Engineer: The target is a metallophosphoesterase from Frankiaceae, possibly a single domain of it: MRYAVMADLHGKRKALRRVLAAADEVGVDEVVCLGDYLEAKVPMRRHDPGRFWPLDEVVDPDPKLWAELADLRRILGNQEERIRDLLAPEQVPELLAPLLSGVSMTHVDCAVGMHGHQIGWDVDPGSGSFVPRARDVPAVPLVLVGHTHHRAVFEIRWSAEPEPEPEREPESRAESGRAGEPRFPGAGRSGAVRSVPVVSGVPVPVRVAGPDPVTVVVNVGPAIGRPSNWLFFDADRGEVVFEEA

The starting minibinder is: MNLDGFEIFRNADGDVVAIIRLSTTTVVLRMRGDLIELYIFNDDGIDVLTIDADDDDILERAREHVEDFDADEVDLIMEAIEEAVDYYEESR

Analyst: Every structure and binding outcome here is computed, with verdicts drawn from modelled interfaces rather than measurements.

Engineer: The first trial is E67→H, in a binder loop. What happens?

Analyst: It is predicted to be harmless, with no gain either. Binder E67 forms a salt bridge with target R46, whereas histidine, usually uncharged, simply rests against that arginine. Either the charge pair contributes little or the packing makes up for it. The starting design remains the template, the best design so far, on which the next trial builds.

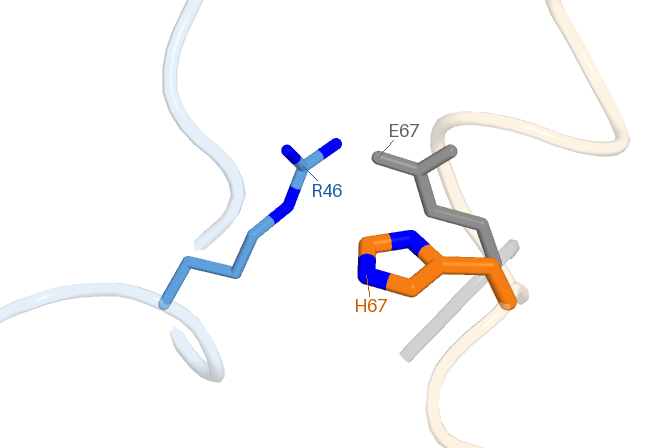
E67→H beside target R46, with the old side chain in gray, the new one in orange and the target in blue. Throughout, dashed lines are the polar contacts of just the one model drawn; only those that persist from model to model count as bonds in the text.

Engineer: What about F41→Q, on the binder's fifth strand?

Analyst: This design is predicted to bind more tightly. The phenylalanine lies against target V123 and F130, while glutamine instead hydrogen-bonds to the backbone of target W121. Binder I46 now reaches F130, and binder V28 and D44 gain contact with target G128 and M44, respectively. A flexible amide probably suits this spot because it can satisfy a backbone polar group while leaving neighbors to cover the hydrophobic surface. F41→Q enters the template.

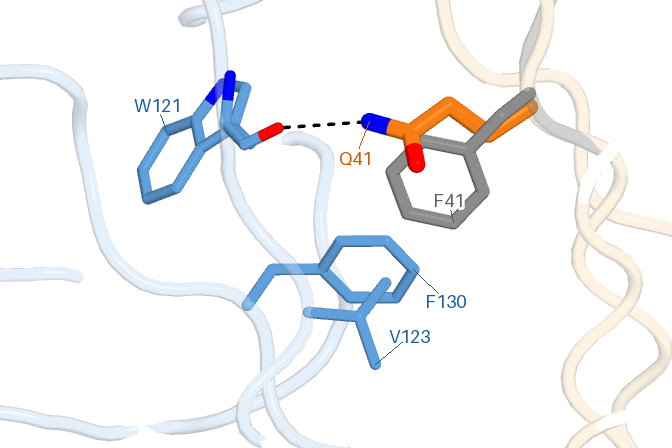
F41→Q with target W121, V123 and F130.

Engineer: And I40→V, next door on that strand?

Analyst: The computed effect is neutral. Both side chains at binder position 40 sit against target R45, so the extra carbon of isoleucine seems dispensable. Binder R30 picks up contact with target H150, while the new contacts of binder V28 and D44 disappear. The template keeps isoleucine.

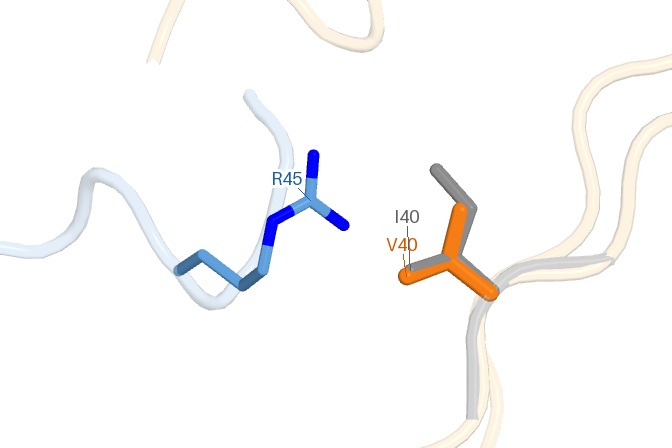
I40→V beside target R45.

Engineer: How does R30→N + D44→R fare, on the binder's fourth strand and in a loop?

Analyst: Together they are expected neither to help nor to hurt. Binder R30 hydrogen-bonds to the backbone of target H149, and the shorter asparagine makes no lasting contact. At binder position 44, arginine keeps the packing against target M44 and adds a hydrogen bond to its backbone. Other contacts fade, including the bond from binder D13 to target H150 and the packing of binder L35 against target I224. Gains may offset losses, or these contacts may matter little. Neither substitution is kept.

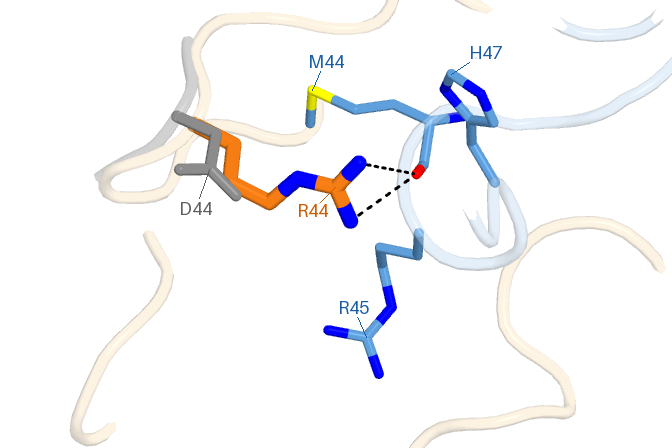
D44→R with target M44, R45 and H47.

Engineer: What does D68→V do in its binder loop?

Analyst: It is expected to hurt badly. Binder D68 forms a salt bridge with target R45. Valine still touches the arginine but cannot balance its charge or accept its hydrogen bonds, and binder I40 loses contact with R45 too. Since giving up the bridge to target R46 had no apparent cost, I infer that R45 is the more important charged partner. The aspartate stays.

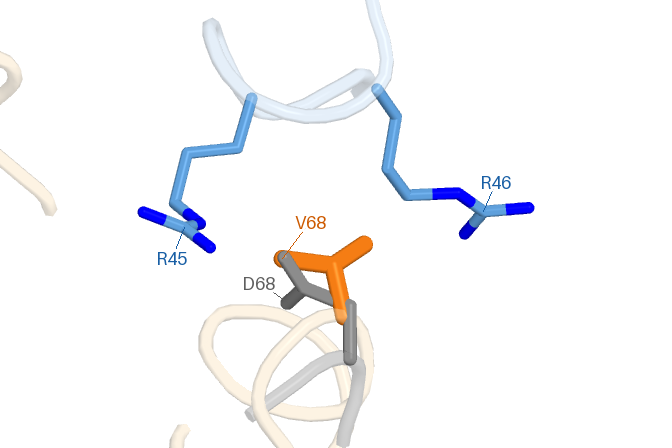
D68→V with target R45 and R46.

Engineer: Next is N11→H + G45→V, on the binder's second strand and in a loop.

Analyst: That pair is computed to be unfavorable. Histidine preserves the hydrogen bond from binder position 11 to the backbone of target S127, but loses the asparagine's packing there. At binder position 45, valine only grazes target M44, as glycine does. Binder D13 and R30 lose their hydrogen bonds to target H150 and H149, despite gains that include a salt bridge from binder D44 to target R133.

Valine may strain a loop that relies on glycine's flexibility, or histidine may fit poorly. The trial cannot separate the two, and both are dropped.

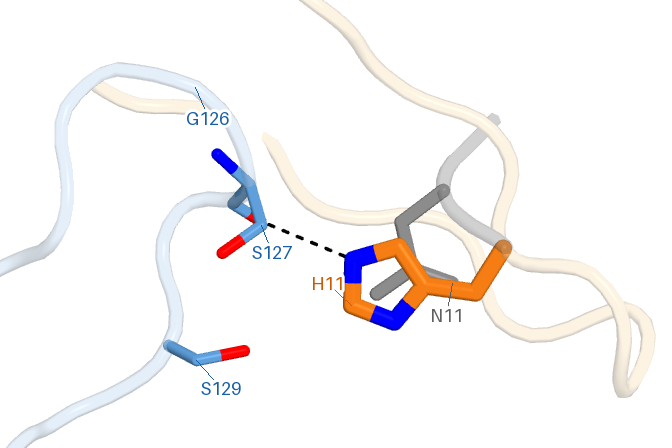
N11→H with target G126, S127 and S129.

Engineer: And D44→A alone?

Analyst: The prediction is that it is harmless. Alanine touches target M44 just as the binder's aspartate does, so the carboxylate appears unnecessary. Binder V28 loses contact with target G128 without an evident penalty. With nothing gained, the template is unchanged.

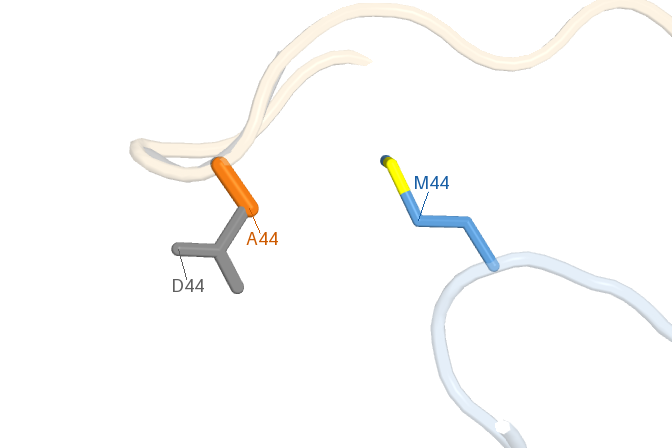
D44→A beside target M44.

Engineer: What about M1→A + L35→A, at the binder's N-terminus and on its fifth strand?

Analyst: The design is predicted to bind much more weakly. Binder position 1 has no stable contact with the target in either form. Binder L35, however, lies against I224 and G225 in a target loop, and alanine is too short to reach them. Losing that hydrophobic cover is the likelier cause, although an indirect effect of M1→A cannot be excluded. Neither goes forward.

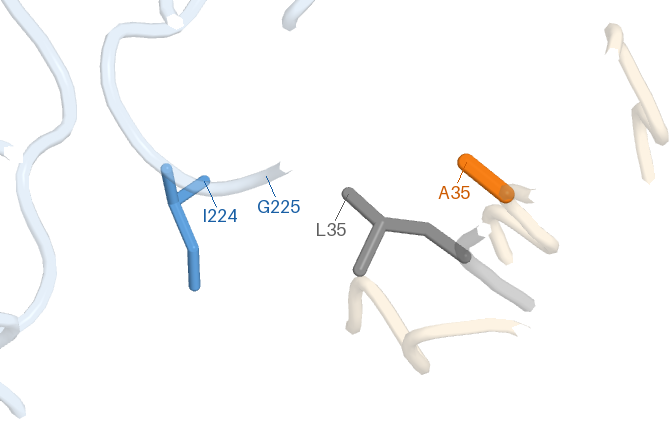
L35→A with target I224 and G225.

Engineer: Then Y39→L + D44→G, on the same strand and in the loop after it?

Analyst: This combination is expected to help. Binder Y39 contacts target F130, T148 and H149, and hydrogen-bonds to the T148 backbone. Leucine retains the packing on F130 and T148 and gives up the rest, while glycine at binder position 44 only brushes target M44. Elsewhere, binder I19 gains target V123 and G128, and binder D34 reaches target G225. Binder N11 lets go of target S127, and binder T50 loosens from target I224.

A smaller hydrophobic side chain may let the sheet settle differently, and glycine may relax the loop. Neither is tested alone, so they share the credit and both join the template.

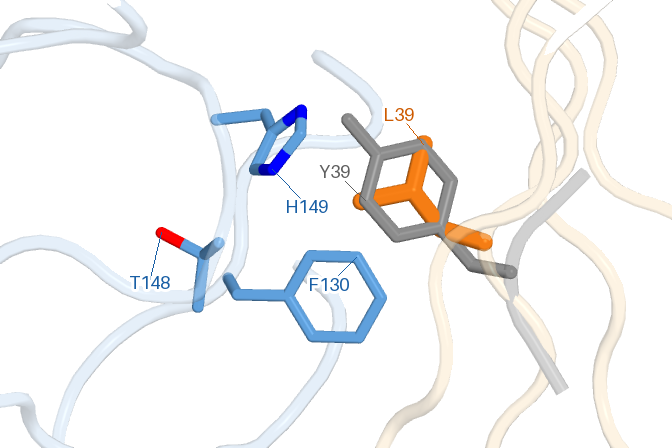
Y39→L with target F130, T148 and H149.

Engineer: How does T50→P do, on the binder's sixth strand?

Analyst: It is predicted to be harmful. Proline actually makes fuller contact with target I224 than the threonine does, but binder I19 loses target V123 and binder L39 loses target T148. Proline lacks a backbone amide hydrogen and restricts backbone shape, so it may distort the strand and shift the binding face. Threonine is retained.

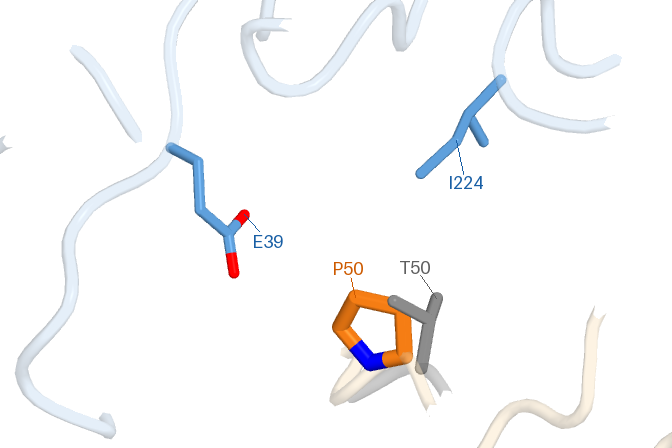
T50→P with target E39 and I224.

Engineer: And L49→K + D70→A, on that strand and in a later binder loop?

Analyst: Weaker binding is predicted. Binder L49 only skims target P43, and lysine comes marginally into contact with target E39 without forming a salt bridge. Binder position 70 has no persistent target contact before or after. The direct contacts therefore explain little. Farther away, some packing is gained, but binder D13, R32 and D34 lose target H150, P222 and G225, respectively, which suggests an indirect shift. The template takes neither substitution.

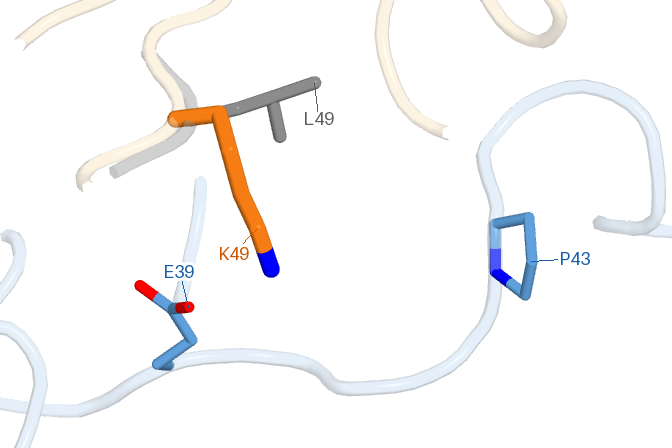
L49→K with target E39 and P43.

Engineer: What does D68→V do now that the template carries L39 and G44?

Analyst: Again it is computed to be unfavorable, though less severely. Here binder D68 holds target R45 through both a salt bridge and a backbone hydrogen bond, and valine replaces these with packing alone. Binder F9, D34 and Q41 also lose contact with target G126, G225 and F130, respectively. A penalty on both templates strengthens the inference that R45 needs an acidic partner, and D68 stays.

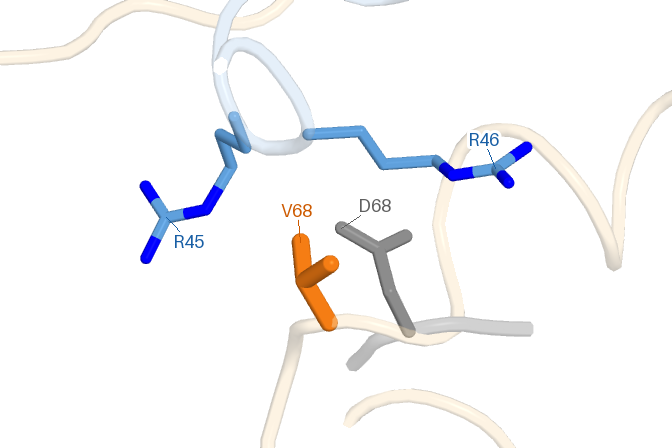
D68→V with target R45 and R46.

Engineer: What about R30→Y + N42→Y, on the binder's fourth strand and in the loop after the fifth?

Analyst: These are expected to hurt. Binder R30 hydrogen-bonds to the backbone of target T148 and H149, whereas tyrosine bonds to the backbone of target G128 and leans on target H150. At binder position 42, tyrosine turns a glancing contact with target M44 and R45 into real packing. Binder D47 gains a salt bridge to R45, but binder F9, D13 and I19 lose target G126, H150 and V123, respectively.

The bulky rings may displace the binder. Losing the arginine is not a sufficient explanation, since the pair containing R30→N is neutral. Both tyrosines are discarded.

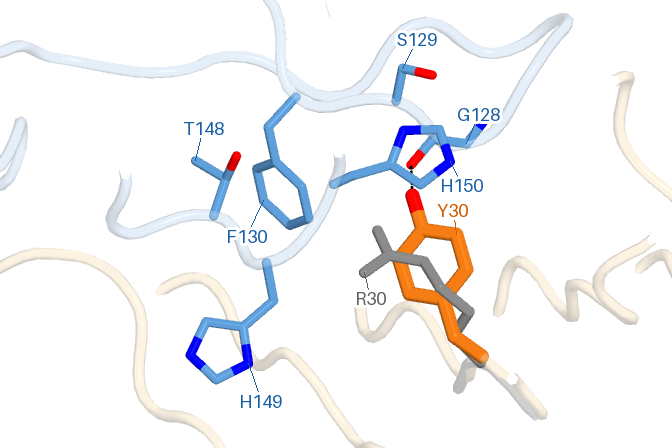
R30→Y with target G128, S129, F130, T148, H149 and H150.

Engineer: And I8→V, on the binder's second strand?

Analyst: No real change in binding is predicted. Neither side chain at binder position 8 engages the target, and both are branched hydrophobic residues well suited to a strand. The template stands.

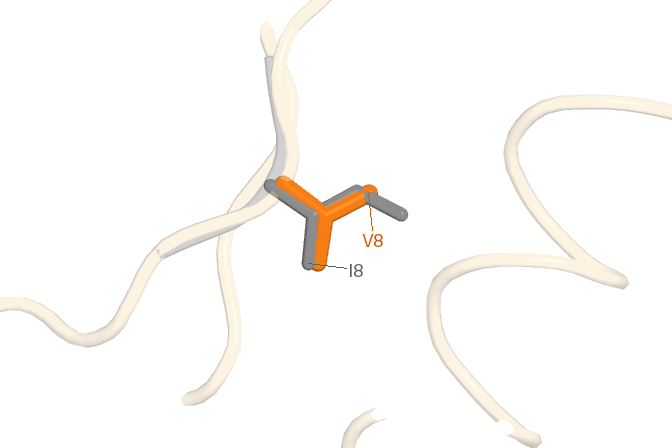
I8→V, with no target residue near enough to be drawn.

Engineer: What about M31→I, on the binder's fourth strand?

Analyst: It is predicted to be harmless, without being helpful. Binder position 31 has no sustained target contact with either residue. Binder T50, E64 and H65 gain contacts with target I224, R46 and P43, respectively, but these bring no computed advantage. Methionine stays.

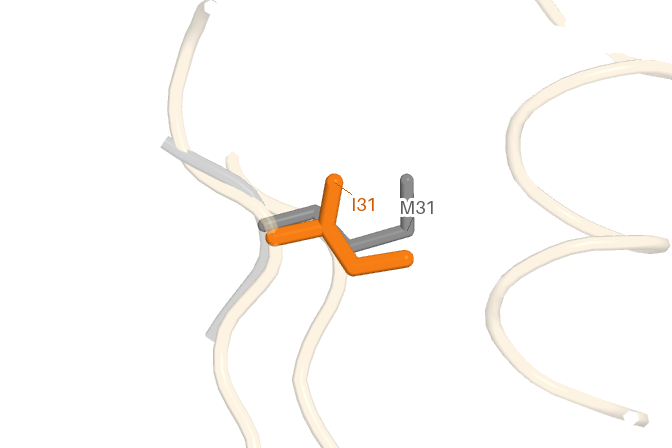
M31→I, with no target residue close enough to show.

Engineer: Which design is best overall?

Analyst: The template carrying Y39→L + F41→Q + D44→G. It is predicted to bind much more tightly than the starting design, and its interface is modelled with confidence.

Its sequence is: MNLDGFEIFRNADGDVVAIIRLSTTTVVLRMRGDLIELLIQNDGGIDVLTIDADDDDILERAREHVEDFDADEVDLIMEAIEEAVDYYEESR

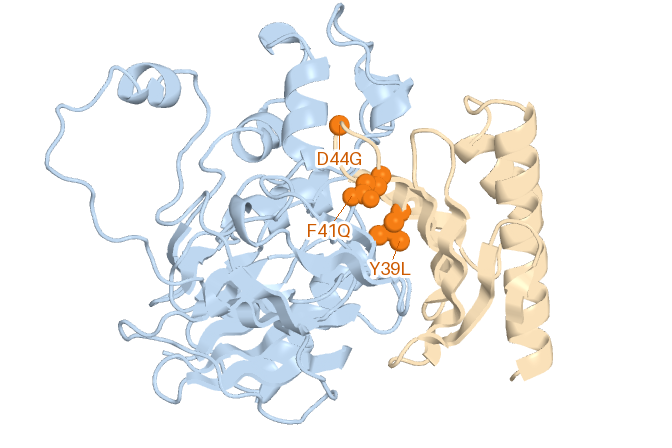
The final complex, with the target in pale blue, the binder in pale orange and the side chains that differ from the start as orange spheres.

Engineer: So what does this target want from a binder?

Analyst: The predictions favor an acidic side chain at binder position 68 facing target R45, the best-supported requirement. They also favor a substantial hydrophobic residue such as leucine at binder position 35, over target I224 and G225, though that evidence comes from a paired substitution. At binder position 41 they prefer glutamine, which bonds to the target W121 backbone, over phenylalanine. Leucine at binder position 39, against target F130 and T148, is favored together with glycine at 44.

Around these, the modelled interface uses hydrophobic binder residues I19, V28 and I46 to cover the target surface spanning W121, V123 and F130, and pairs binder D47 with target R82. Polar binder residues D13, R30 and E37 engage the target loop from T148 to R151. None of these is tested alone. Binder positions 8, 31, 40, 44 and 67 each tolerate the single substitution tried.

The predictions argue against replacing the acid at binder position 68 with valine or putting proline at 50. Less certainly, they disfavor shrinking binder L35, placing tyrosines at both 30 and 42, and the pairs N11→H + G45→V and L49→K + D70→A. Extra local packing is no guarantee of a better design when contacts elsewhere are lost.